Engineer: The target is a TetR-family transcriptional regulator from Pseudomonadota: MAVKQRIRVGGRSARIQSAVHQAVRRLSAATNRDELTVPQIAAEAGVTPSTIYRRWGDLSALLADVAVQRLRPIADPEDTGAVASDLRVFIEQFMEEMSSPVGRALVRDVFSPSGETYPVQCGGFTREHLTTIVSRAKARGEAAFDIDEVIDHVVAPIIYHILYGDRELTLDYCHSLLDRVRSLPAETARPVRAPSLRANGSRERAPDDTAAKNLRLRRD

The starting nanobody is: EVQLVESGGGVVQPGGSLRLSCAASGFFIEYFVLYWYRQAAGIERELIASITYGGRTKYVDSVKGRFTISRDNSENTMYLQMNSLRAEDTGLYYCTARLSNLRFVGPDDPQYWGQGTLVTVSS

Folding the sequences together gives this model.
Amino acid sequence: MAVKQRIRVGGRSARIQSAVHQAVRRLSAATNRDELTVPQIAAEAGVTPSTIYRRWGDLSALLADVAVQRLRPIADPEDTGAVASDLRVFIEQFMEEMSSPVGRALVRDVFSPSGETYPVQCGGFTREHLTTIVSRAKARGEAAFDIDEVIDHVVAPIIYHILYGDRELTLDYCHSLLDRVRSLPAETARPVRAPSLRANGSRERAPDDTAAKNLRLRRD
Amino acid sequence: EVQLVESGGGVVQPGGSLRLSCAASGFFIEYFVLYWYRQAAGIERELIASITYGGRTKYVDSVKGRFTISRDNSENTMYLQMNSLRAEDTGLYYCTARLSNLRFVGPDDPQYWGQGTLVTVSS
């Protein structure tokens, strides 16, 4: 536990952390994850294996730290103008991303080390997103949902099935979970949004050159 | 060696169809969000389609209903099926892969580009 605190501090320490995290990301995309090793990561990052052992302790802790960083919020949930659609869009995206091969691997990595440090952080990220949706609803004068009800009845069932791999996670299933959230206000007349704004539910960047901020795709 | 290689471009009459392929080597596409861009002569590339890890697709309005992006992770290949082609669809088509950041795209994530395949729609 104490080993992790130093990963987040200092300029050179931060560069080493970034290099090691990037090495993990690259190798995970190019190699079978089950065959990933500390010496391999060290070589890719340009550090020694002892640097990795000193900073993270073992591979399991390193992979969890990388997973937490990838799951950290860098943008707010999409603002659709209404609480029910804000939540629906957020949960649809959450389910799709977490049930993907990458998402399943990240979830597994978060839970692999002993202790609760990494799972607690990821639970906090989910609450942060839901809190933003609630805060926006209240600012609009809408009644808002109970965050704990959404976690208990929507998020937790999704994570359960990701961990156990025991059912296909579909949009119909996602919507059935949302339908059971009693604190969610009845959907009123939906706002008609002018098409002048691009819907960007994922906040994905185009290539680094010129199009990164200007995804122009729309979904029907 | 990391590569994306497009193929399937060519000359076709208006109303025709083409299927573009983008084969990846040196990495596994299953970890990437996949995109098609096109570039008409004299203008900047435009993003036209994307597909996420879970198969969720997005399209610009000008191709919606006519183009279909898909991925086959087991063949390490993505596709763009183009139907009802128009003269305005003429251009150089690029595939690209961006390492997945679930809902958080970082500037440091690897991104790979193909070389492009030319599509010409003319009578």

Analyst: All structures and binding effects here are computational predictions, not measurements.

Engineer: Numbering each chain sequentially, does T52→Y/F104→H/V105→P make the binder stick better?

Analyst: Yes, predicted binding improves, making this the parent for the next design. In CDR3, H104 keeps phenylalanine's contact with target I74 and adds A75, while P105, like valine, only grazes I74. In CDR2, Y52 loses threonine's hydrogen bond to target E96. The pose shifts, and no single mutation can take the credit.

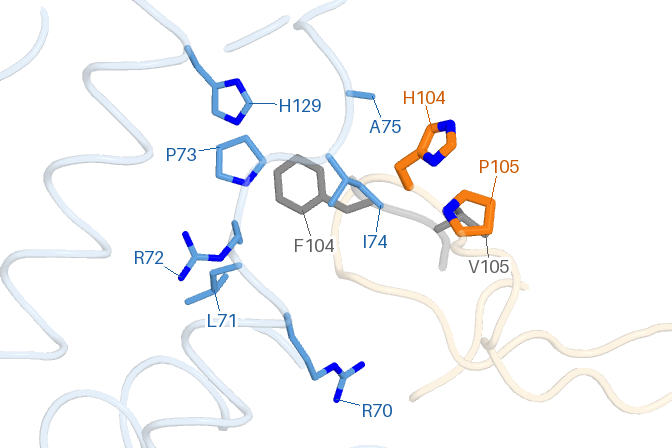
F104→H/V105→P near target I74 and A75, with old side chains gray, new ones orange and target residues blue. Dashes in these pictures mark polar contacts in a single prediction; the text goes by what most predictions agree on, which may be fewer bonds.

Engineer: Is Y53→D/L102→Q/D108→L going to bind worse?

Analyst: Yes, far worse in the prediction, with no reliable pose. The parent's Y53 and L102 both touch target V102, L102 also meets L71 and E97, and D108 has a backbone hydrogen bond with target Q22. Losing hydrophobic packing may hurt, but the effects cannot be separated.

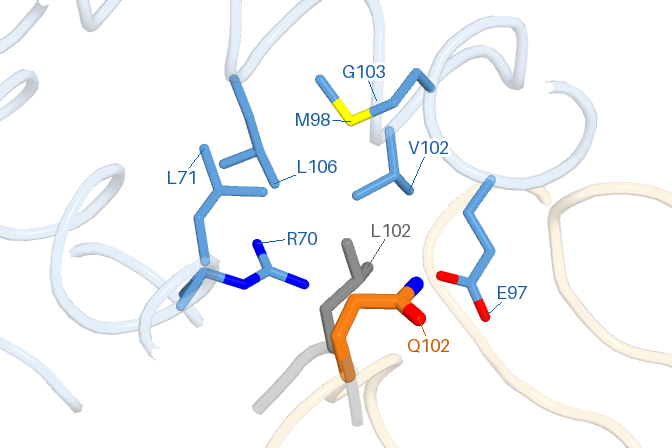
L102→Q near target L71, E97 and V102.

Engineer: Does L99→Y retain, exceed or fall short of the parent's binding?

Analyst: It is predicted to fall far short. Binder L99 lies against target R25 and R26, with a backbone hydrogen bond to R25. Tyrosine may be too bulky there, though no dependable pose confirms this.

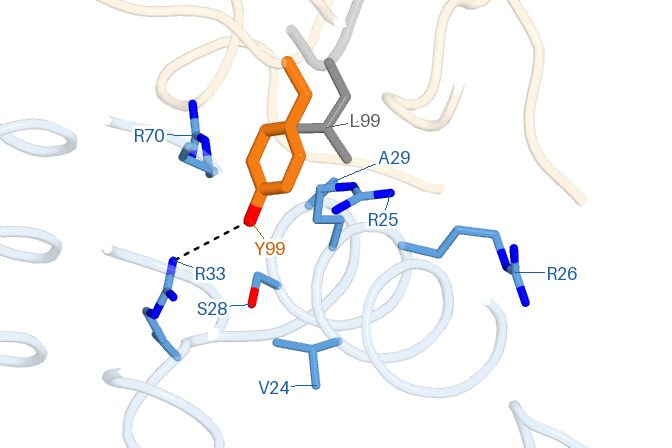
L99→Y near target R25 and R26.

Engineer: Would you expect F27→I to help engage the target?

Analyst: No, modelled engagement seems unaffected, so the parent stays. Either side chain in this CDR1 position only brushes target A29 and A30, suggesting a peripheral role.

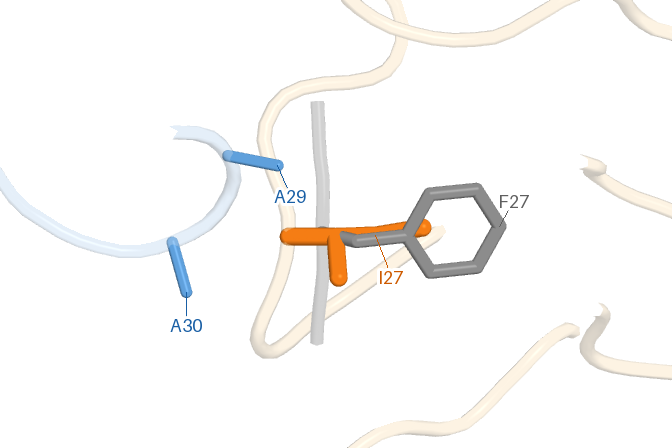
F27→I beside target A29 and A30.

Engineer: With D109→H, would the complex be more or less stable?

Analyst: Far less stable, by prediction, with no trustworthy pose. Binder D109 forms a salt bridge with target R25, and histidine lacks the negative charge that probably helps position this parent.

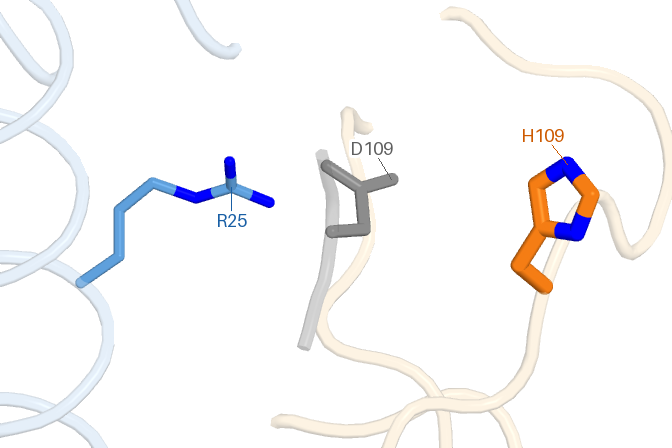
D109→H near target R25, with the variant overlaid on the parent's pose.

Engineer: How would you characterise the outcome of F28→D?

Analyst: Severely impaired predicted binding, with uncertain placement. Binder F28 covers target A29, A30 and T31, and its backbone hydrogen-bonds to that of A29. A small, charged aspartate is probably a poor substitute for a ring against those methyl groups.

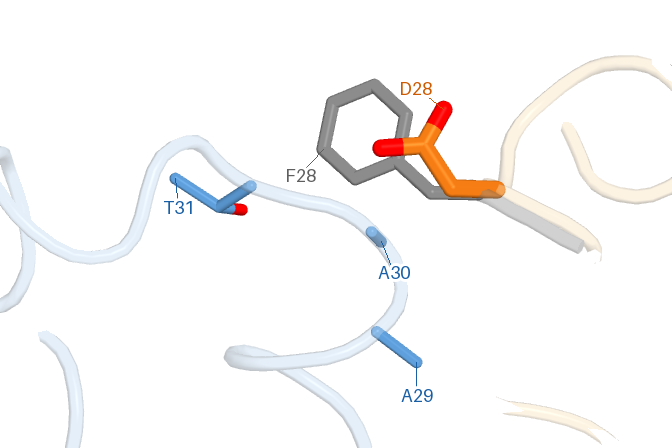
F28→D near target A29, A30 and T31.

Engineer: Does D108→Y make the binder stick better?

Analyst: No, computed binding is much worse, and no convincing pose emerges. Binder D108 has a backbone hydrogen bond with target Q22, which alone does not explain so large a loss.

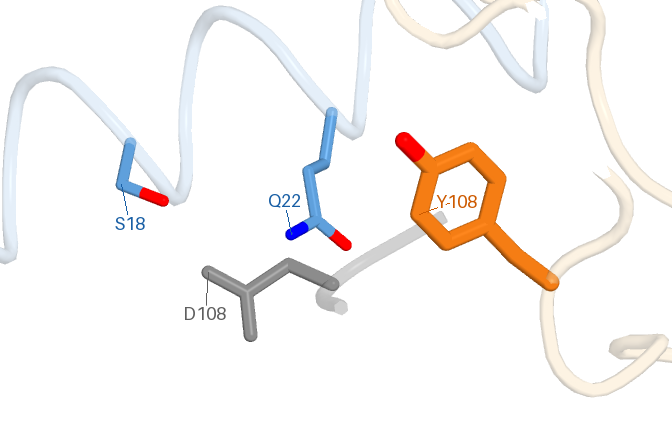
D108→Y near target S18 and Q22, with the variant overlaid on the parent's pose.

Engineer: Is N101→M going to bind worse?

Analyst: Yes, it is expected to bind far worse. Binder N101 rests against target R70, whereas the variant cannot be reliably placed. A short polar amide may suit that charged neighbour better than a longer, hydrophobic methionine.

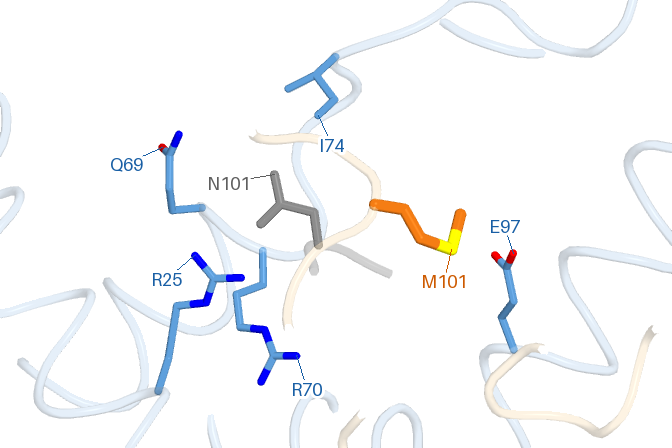
N101→M near target R25 and R70, with the variant overlaid on the parent's pose.

Engineer: Does G55→Y retain, exceed or fall short of the parent's binding?

Analyst: It exceeds it in the prediction and becomes the parent. Glycine makes no lasting contact, while Y55 packs against target E96 and L171, hydrogen-bonds to the E92 backbone and has a backbone hydrogen bond with E96. The added surface apparently outweighs losing binder D109's salt bridge as the pose shifts.

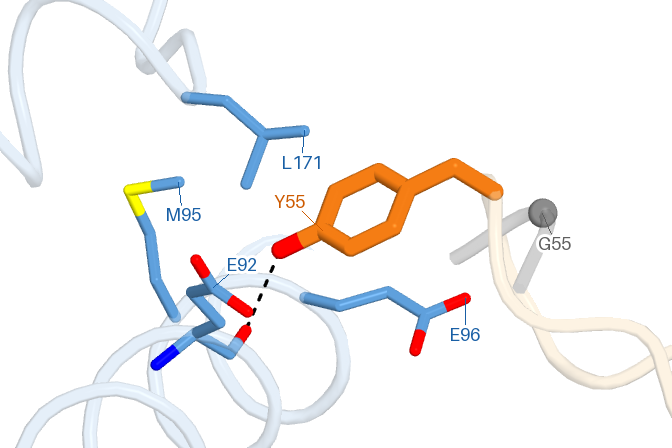
G55→Y near target E92, E96 and L171.

Engineer: Would you expect G26→Y/L99→W/P105→L to help?

Analyst: No, it should hinder engagement, according to the prediction. The pose changes: W99 leaves leucine's site at target R25 and R26 for the patch around L71, M98 and L106. Binder positions 26 and 105 make little contact before or after. As with tyrosine, a large ring may not fit position 99's original site, though the other mutations could contribute.

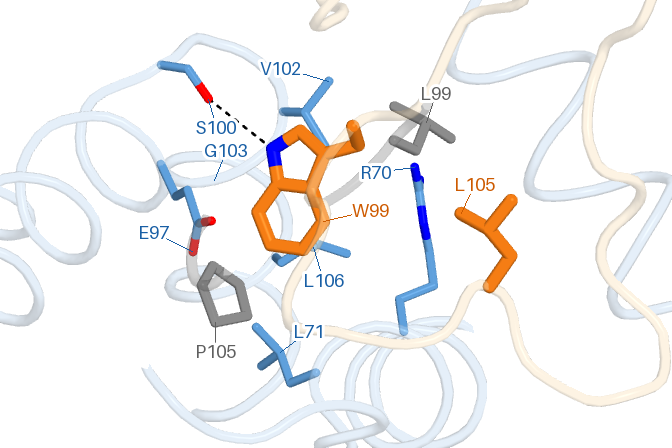
L99→W/P105→L with target L71, E97 and L106, the parent overlaid on the new pose.

Engineer: With R103→F, would the complex be more or less stable?

Analyst: More stable, as modelled, and this becomes the parent. Arginine touches target F90 and forms a salt bridge with E97. Phenylalanine instead nestles among Q93, F94, E97 and M98, with a backbone hydrogen bond to E97. This partly hydrophobic helix face seems to reward a ring over a charge.

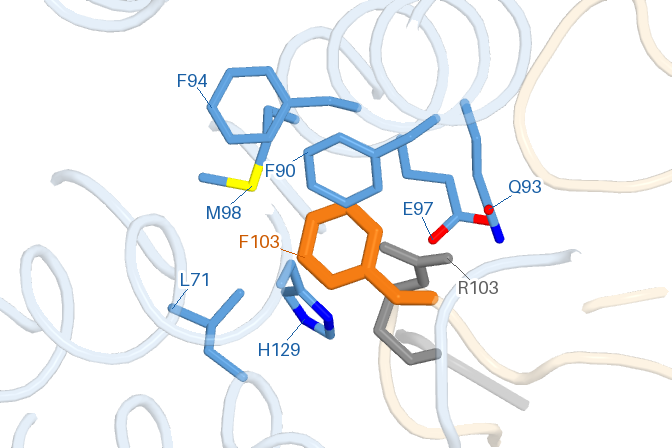
R103→F among target Q93, F94, E97 and M98.

Engineer: How would you characterise Y31→W?

Analyst: Essentially unchanged predicted binding, so Y31 stays. Tryptophan keeps target A29 and V102, loses P101 and adds S28, R33 and A105. Losses elsewhere, including binder R56's backbone hydrogen bond with target E96, may cancel the gain.

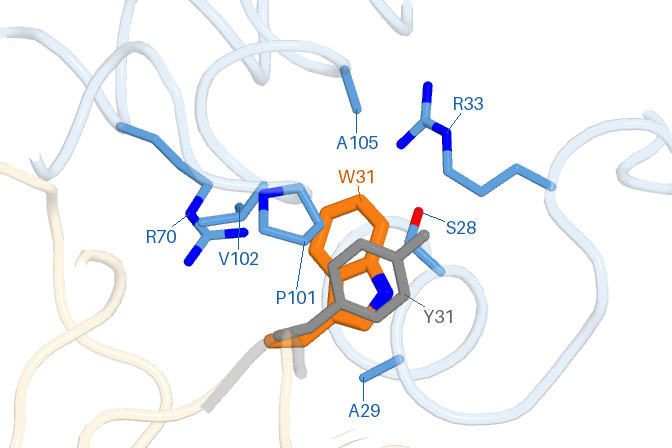
Y31→W near target A29, R33 and V102.

Engineer: Does K58→E/N101→W/P107→D make the binder stick better?

Analyst: No, predicted binding worsens. W101 reaches target L71, M98 and L106 but gives up asparagine's hydrogen bonds to R25 and Q69, while binder S100 and L102 lose backbone hydrogen bonds with target R70. E58 loses lysine's contact with target L197, and position 107 stays uninvolved. The disrupted polar network is a plausible cause, but is not isolated.

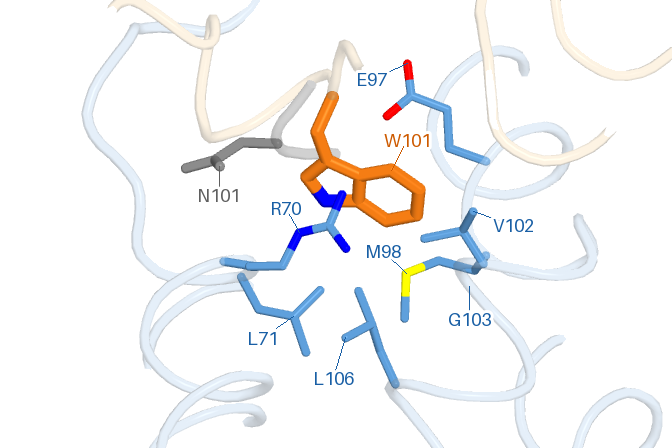
N101→W near target R70, L71 and M98.

Engineer: Is Y53→S/Y55→G/G106→S going to bind worse?

Analyst: Yes, worse, as computed. Binder Y53 leans on target E97 and V102, and Y55 on E96 and L217. Their replacements make little or no contact, and position 106 makes no stable contact either way. Removing both rings probably costs useful packing.

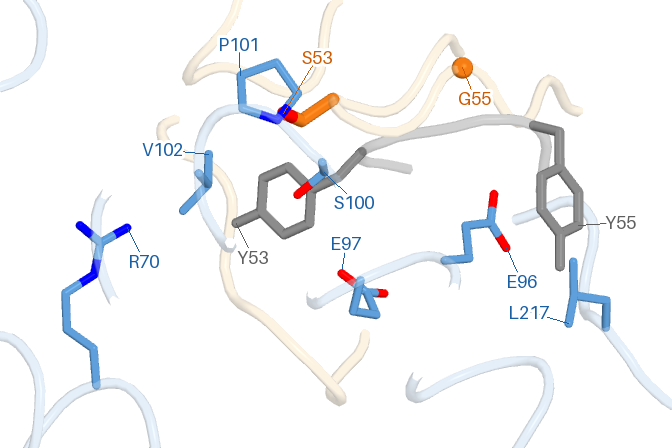
Y53→S/Y55→G near target E96, E97 and V102.

Engineer: Does Y52→T retain, exceed or fall short of the parent's binding?

Analyst: It is predicted to exceed it, and is kept. Tyrosine only skims target E96, whereas threonine hydrogen-bonds to E97, which binder G54 and R56 now also contact. The smaller residue may let CDR2 settle better, suggesting the first design improves despite T52→Y.

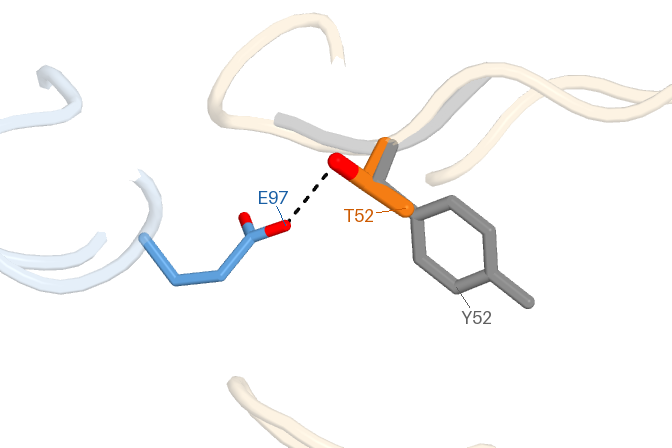
Y52→T near target E97, with the parent overlaid on the new pose.

Engineer: Which design is best overall?

Analyst: This last one, carrying G55→Y/R103→F/F104→H/V105→P. It has a confidently modelled interface and far better predicted binding than the start: EVQLVESGGGVVQPGGSLRLSCAASGFFIEYFVLYWYRQAAGIERELIASITYGYRTKYVDSVKGRFTISRDNSENTMYLQMNSLRAEDTGLYYCTARLSNLFHPGPDDPQYWGQGTLVTVSS

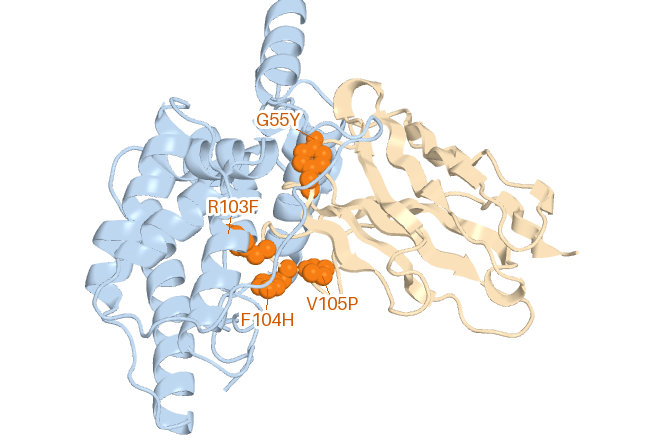
The final complex, with the target pale blue, the binder pale orange and side chains differing from the start as orange spheres.

Engineer: What does this target want from a binder?

Analyst: The predictions favor hydrophobic L102 and F103 against target L71, F94, M98 and L106, beside a polar N101 and backbone hydrogen bonds with target R70. Around target R25 and A29, they favor a binder with leucine at 99, an acid at 109 and an aromatic ring at 28. In CDR2, they favor a small hydrogen-bonding residue at 52 and tyrosines at 53 and 55, with R56 pairing with target E96 and E97. They argue against bulky rings at binder positions 52, 99 and 108, large hydrophobic residues at 101, and adding charge at 28 or removing it at 109.